# A minibinder against the antiterminator GlpP

The binder covered a patch of strands, loops and helices on GlpP, the glycerol-3-phosphate responsive antiterminator from Thermanaerovibrio. This surface mixed nonpolar side chains and glycines with several charged residues. Every structure and binding outcome described here was computed, and nothing was measured.

Target sequence: MDKVRLLKDRLSSRPVICAVRSEEALRRVLSFEEPRCVFVLGSTLQDLFKTVSSLTARGHMPFVHVDLVEGLKADQSGIRYMVDNARPFGVISTHKGVIDAAKAMGLVTVLRVFLLDSDAVRKGKSLVSSLKPDFLEVLPGVAVMGVEKGRLLELGGSLIAGGLVETREQVRAILDKGVLGVSTSRVDLW

Starting binder, 65 residues: MTEEEIKKFARKIVEELKGEGMSSKQILKAVPKIAYPEFYPEMGMSKEEVKKIAKKLKKEVKKLL

Predicted structure:
């Protein structure tokens, strides 16, 4: 089955993505019986492989934020090394080279862009057009609530929002903008 | 919002967005986009009130960076 289609199907029924930043959060998601999309945010290289393998063994879909892994270079060689030791479902990065390398290795790709000014949507459209990532994550996710839906969807139909999402009301408001998935570190929202 | 509430929110912003991998410069630029009326529904604030809070919040966020 196409991995991108599988993720979209899962997000249609479970749009909240589990953003894991602690051992406690990892143990919580490992206790889930239903397959979840998991964003692994921050790790050492040594801990990363155990984390990815454990999540994969439980049927989860782990994404590694390559830029945040201590001891892993965010380039083609680093991605190869990671894949050789523990293949994640996909990767998250702000770097074009990481996205290109991950695509070449058959990983699902999430490009991150930041909603920092009035020009952010135009810049994001340009990046999507040139890199053709499988998904685009916009940050901070709560900033999505201040962008008109039509304007936001100029970025494409495969959007994820993450960052400072703290309440169910925020999750609903973001999803109402046409976003496919909402990433949060708040376990009570998982 | 009280001065204490603004300081508490500033600490949350810095902690959470640093955890997402955002730089200090990016976090400062993001503050106006975070200060949105739906974020504080019980207060019923106008656009002008939100702008005032955003300025105070940016000032507090800058102190933490």
């Amino acid at each position: 089955m196409d991995k991108v289609r599988l993720l979209k199907d899962r997000l249609s029924s479970r749009p909240v993505i589990c953003a894991v930043r602690s051992e406690e959060a990892l143990r919580r998601v490992l206790s889930f019986e239903e397959p979840r999309c998991v964003f692994v945010l921050g790790s050492t290289l040594q801990d990363l492989f155990k984390t990815v393998s454990s999540l994969t063994a439980r049927g989860h879909m782990p994404f590694v934020h390559v830029d945040l892994v201590e001891g892993l270079k965010a380039d083609q060689s680093g991605i190869r090394y990671m894949v050789d030791n523990a293949r994640p479902f996909g990767v998250i990065s702000t770097h074009k080279g990481v996205i290109d390398a991950a695509k070449a290795m058959g990983l699902v790709t999430v490009l991150r862009v930041f909603l920092l000014d009035s020009d952010a949507v135009r810049k994001g459209k340009s990046l999507v057009s040139s890199l053709k990532p499988d998904f685009l994550e916009v940050l901070p996710g709560v900033a999505v609530m201040g962008v008109e839906k039509g304007r936001l969807l100029e970025l494409g139909g495969s959007l994820i929002a993450g960052g400072l999402v703290e309440t169910r009301e925020q999750v609903r408001a973001i999803l109402d903008k046409g976003v496919l998935g909402v990433s949060t570190s708040r376990v009570d929202l998982w | 919002m009280t001065e204490e509430e603004i300081k508490k929110f500033a600490r949350k912003i810095v902690e959470e967005l640093k955890g997402e991998g955002m730089s200090s410069k990016q976090i400062l630029k993001a503050v106006p986009k975070i200060a949105y009326p739906e974020f504080y529904p019980e207060m019923g604030m106008s656009k002008e009130e939100v702008k005032k809070i955003a300025k105070k919040l940016k000032k507090e966020v800058k102190k933490l960076l």

In the starting model, the binder's first helix lay against target L164 and formed salt bridges with target R21, R112 and E166. Its second helix covered target F114, L116, P140, V142 and M145.

## Design 1: M22L and A30W

With M22L and A30W, predicted binding suffered badly. Binder M22, in a loop, had rested on target F114, and binder A30, in the second helix, on target P140. The edited binder could not be placed reliably. Tryptophan may have been too bulky for the space alanine occupied, but the edits were not tested separately. Neither was kept.

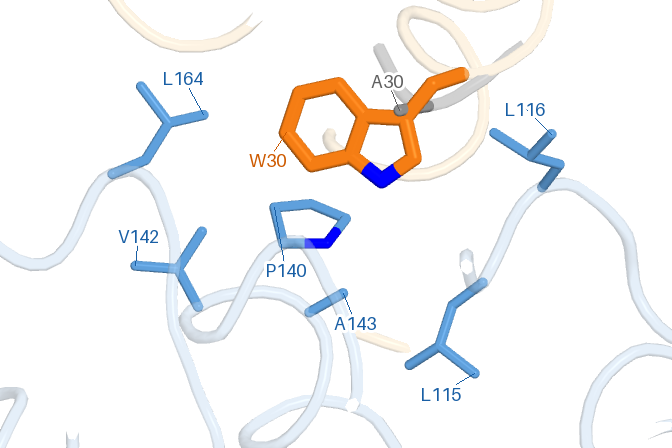
A30W near target L116, P140 and V142, with the old side chain gray, the new one orange and target residues blue. In every panel, a dashed line is a polar contact in that particular model; the discussion ignores those that don't recur across predictions.

## Design 2: E16P and F39E

Predicted binding after E16P and F39E was far worse than that of the starting design, which remained the best. In the first helix, E16 had formed a salt bridge and a backbone hydrogen bond with target R21. In the second, F39 had only grazed target V142 and Q170. No dependable binding arrangement emerged. Proline removes the charge and can distort a helix, though F39E may also have contributed.

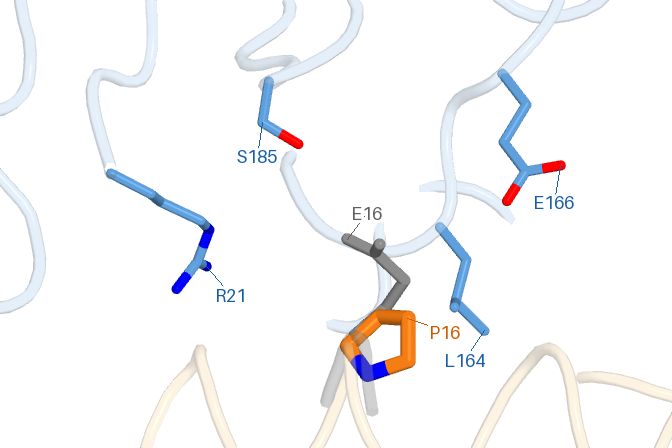
E16P with target R21, L164, E166 and S185.

## Design 3: L17N

L17N made the binder bind much worse in the prediction, and was dropped. Leucine in the first helix had sat against target P140 and L164, whereas with asparagine the binder's position became uncertain. A small polar amide was probably a poor match for this nonpolar spot.

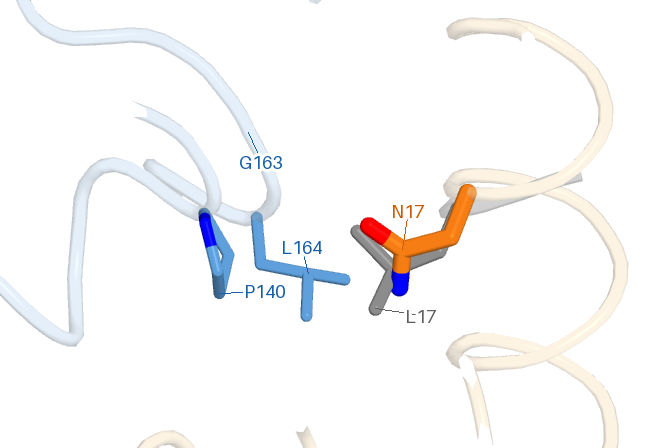
L17N with target P140, G163 and L164.

## Design 4: P41K and E42Q

The variant with P41K and E42Q, modelled with the target, was seemingly a stronger binder and became the best design so far. Neither second-helix position had made a consistent target contact. Afterwards, binder K41 brushed target M145, binder Q42 stayed clear, and binder K33 gained contact with target L116. These small changes did not readily explain the gain. Removing proline may have steadied the helix, but neither edit could be credited alone.

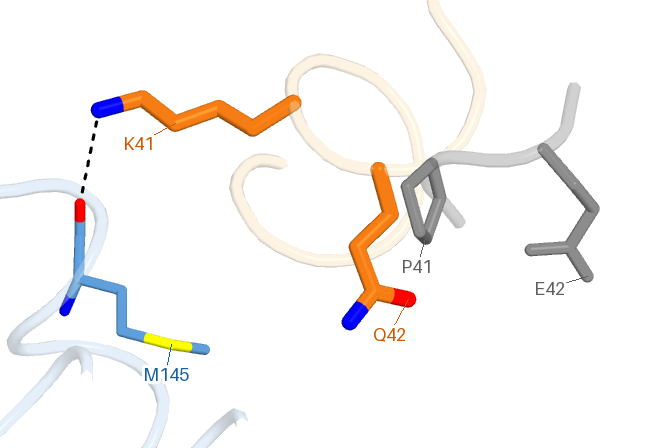
P41K and E42Q near target M145, with the old binder laid onto the new pose.

## Design 5: E20Y

Introducing E20Y increased the binder's predicted affinity, and the edit was carried forward. Glutamate in the first helix had formed a salt bridge with target R112 but lay close to the negatively charged target E137. Tyrosine kept the backbone hydrogen bond to target R112 and added packing against target A19, L41, G162 and S183. It also hydrogen-bonded to the target's S183 side chain and S183 and T184 backbone. Fuller packing, new hydrogen bonds and less repulsion probably outweighed the lost salt bridge.

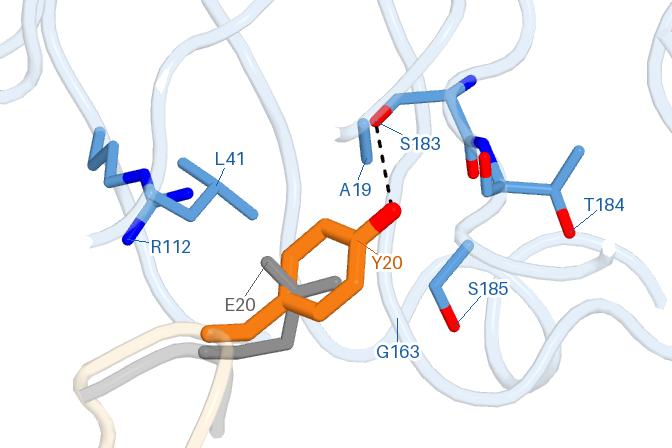
E20Y with target A19, L41, R112, S183 and T184.

## Design 6: I34F

Modelled binding suffered greatly with I34F, which was discarded. Both side chains reached from the second helix to target P140, V142 and L164. Elsewhere, some contacts appeared, but binder Y20 lost its packing against target S183, and binder M22 against target P140. The larger ring may have shifted how the binder sat.

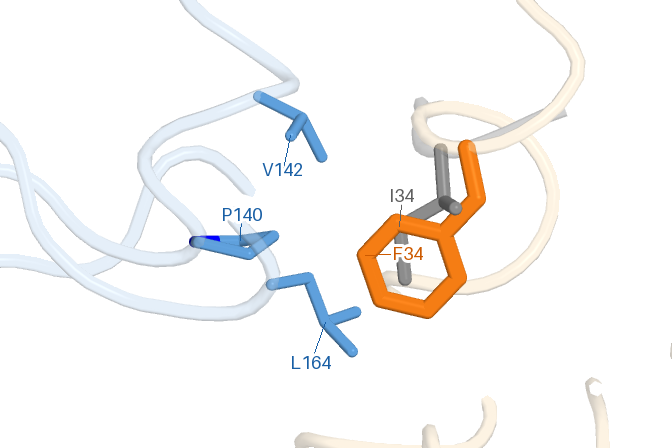
I34F with target P140, V142 and L164.

## Design 7: K29R

Expected binding after K29R was on par with that of the best design so far, so lysine stayed. Arginine preserved this second-helix contact with target L116 and added a salt bridge to target D117. Such pairs often yield little because water competes for both charges, which may have applied here.

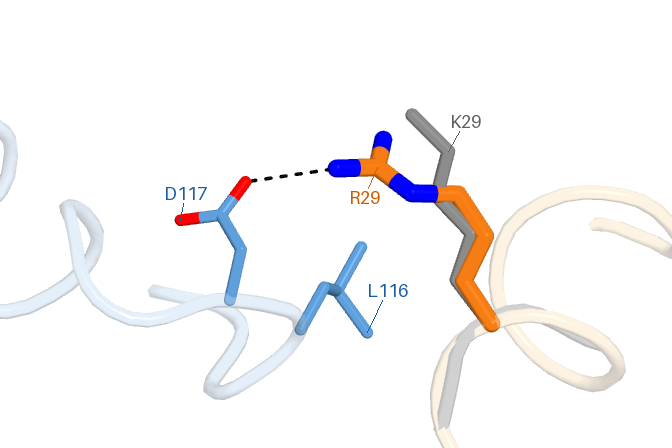
K29R with target L116 and D117.

## Design 8: Q26R

Q26R made no appreciable difference to computed binding and was not adopted. Glutamine and arginine both leaned from the second helix onto target F114 and L116. The carbon portion of either side chain presumably sufficed, and the added charge found no partner.

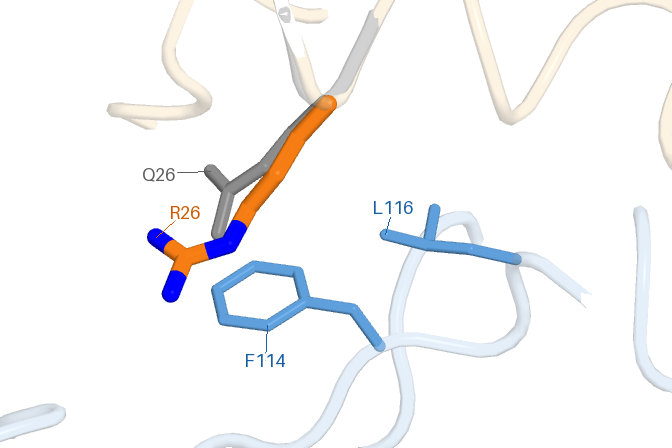
Q26R with target F114 and L116.

## Design 9: L17R

Modelled in complex with the target, the L17R variant appeared to be a far weaker binder and was set aside. In the best design so far, L17 lay against target P140 and G163. With arginine, the complex could not be modelled with confidence. Burying a long, charged side chain at this nonpolar site was probably costly.

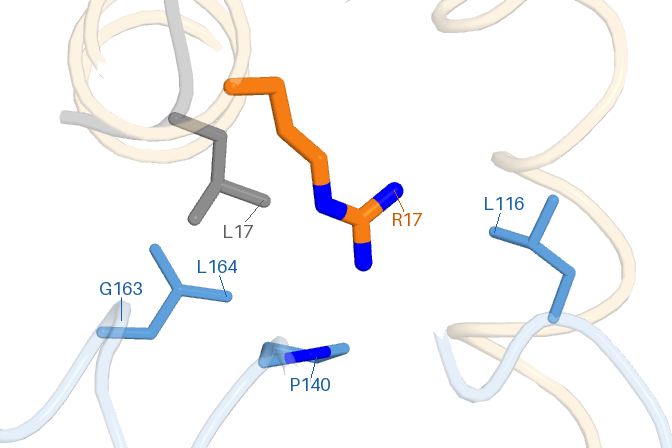
L17R with target L116, P140, G163 and L164.

## Design 10: L17F

Introducing L17F sharply decreased predicted affinity, so leucine stayed. Phenylalanine kept the contacts with target P140 and G163 and also reached target L164. However, binder Y20 lost its packing against target S183 and its hydrogen bond to the target T184 backbone. Nonpolar character was apparently not enough, as the ring may have disturbed the nearby tyrosine.

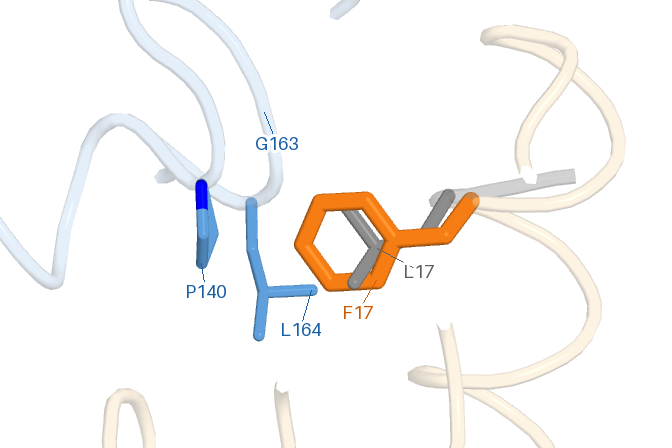
L17F with target P140, G163 and L164.

## Design 11: P37A

With P37A, predicted binding improved greatly, and this became the best design so far. Proline in the second helix had touched target M145, and alanine touched both target M145 and A143. Binder F9, E38 and Q42 also gained contacts with target L164, V142 and M145, respectively. A small, helix-favoring residue probably let this stretch settle more closely onto the target.

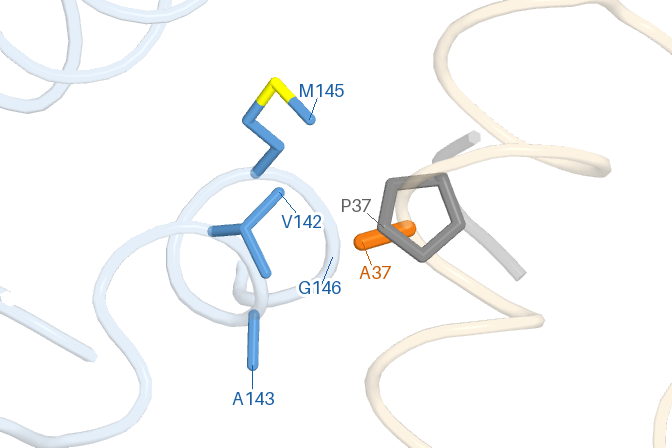
P37A with target V142, A143, M145 and G146.

## Design 12: L17Y

Computed binding after L17Y was far worse than that of the best design so far, and the edit was rejected. Tyrosine retained leucine's contacts, reached target L164 and hydrogen-bonded to the target G163 backbone. Yet binder Y20 lost packing against target A19 and S183. As with phenylalanine, a ring here seemed to gain contacts at its neighbor's expense.

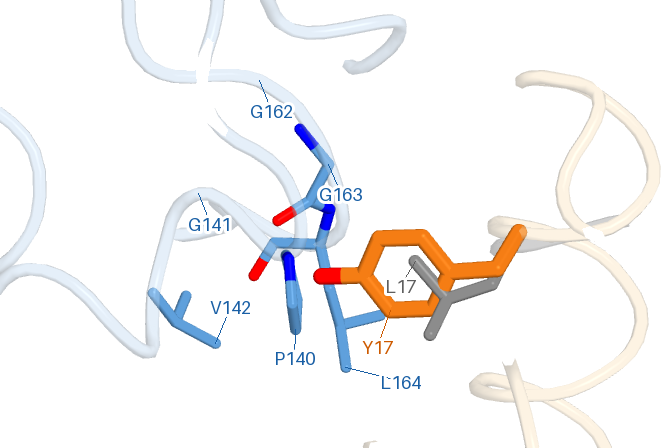
L17Y with target P140, G162, G163 and L164.

## Design 13: I13A

I13A left the binder binding about as well in the model, and was not carried forward. Isoleucine in the first helix had only skimmed target L164, while alanine settled against it, and binder E15 gained a salt bridge to target R21. The interface apparently did not depend on a large side chain here.

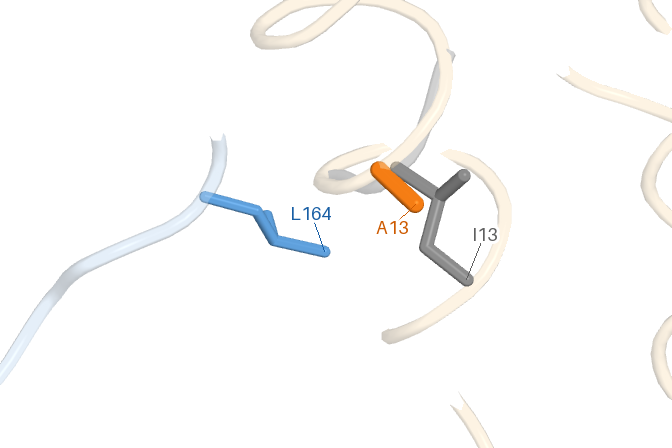
I13A with target L164.

## Design 14: I13L and Y20N

The modelled variant with I13L and Y20N was seemingly a weaker binder, and neither edit was kept. Binder L13 rested on target L164. Binder N20 hydrogen-bonded to target R112 and still touched target L139, but lacked tyrosine's broader packing and its hydrogen bonds to target S183 and T184. That loss was a plausible cause, although the pairing left it unproven.

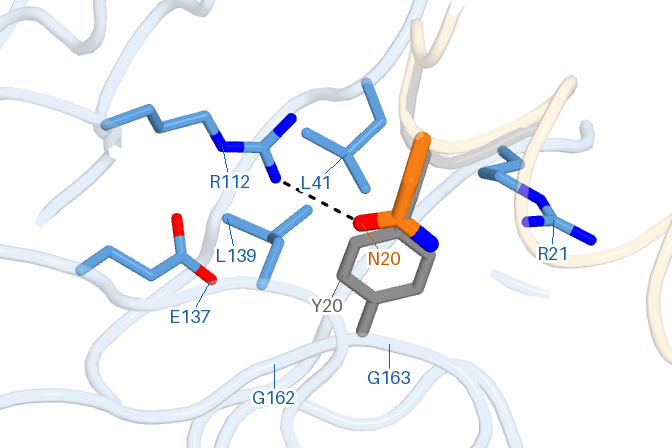
Y20N with target L41, R112, E137 and L139.

## Design 15: Y36L and A37Q

Introducing Y36L and A37Q greatly decreased expected affinity, and both were dropped. In the second helix, Y36 had covered target G146, whereas leucine made no lasting contact. Binder Q37 kept target M145, traded target A143 for V142 and hydrogen-bonded to the target G146 backbone. Meanwhile, binder I34 and E38 lost their contacts with target V142. Crowding by glutamine, loss of the aromatic ring, or both could have been responsible.

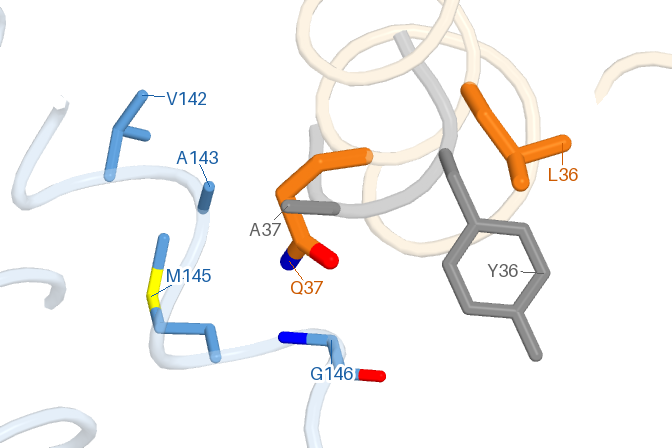
Y36L and A37Q with target V142, A143, M145 and G146.

## The final design: E20Y, P37A, P41K and E42Q

Design 11 was the best overall. Its interface was modelled with confidence, and it was predicted to bind far better than the starting design.

Final binder: MTEEEIKKFARKIVEELKGYGMSSKQILKAVPKIAYAEFYKQMGMSKEEVKKIAKKLKKEVKKLL

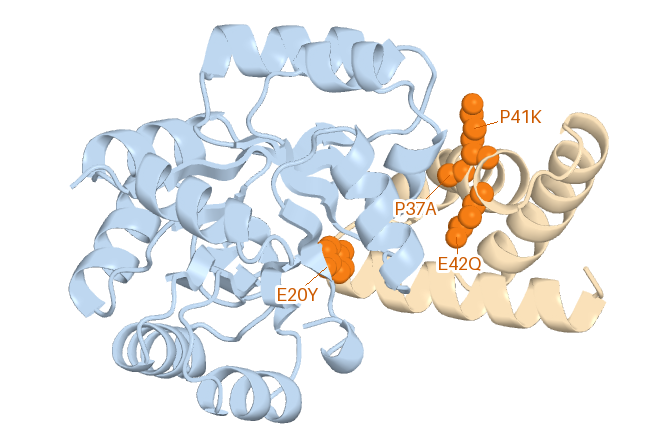
The whole final complex, with the target pale blue, the binder pale orange and the side chains that differ from the start as orange spheres.

## What this target wants from a binder

The predictions favored a closely fitted nonpolar core, with binder L17 and I34 over the target surface around P140, V142, G163 and L164. Aromatic rings fared badly at both binder positions, as did asparagine and arginine at 17. A ring was favored at binder position 20, where tyrosine combined broad packing with hydrogen bonds to target S183 and T184.

In the binder's second helix, the predictions favored a small alanine over proline at 37, facing target A143 and M145, along with the K41 and Q42 pair. Binder positions 13, 26 and 29 tolerated the single edits tried, without benefit. The pairs M22L with A30W, E16P with F39E, I13L with Y20N, and Y36L with A37Q were disfavored. In general, the models argued against adding a local contact at the cost of the packing around it.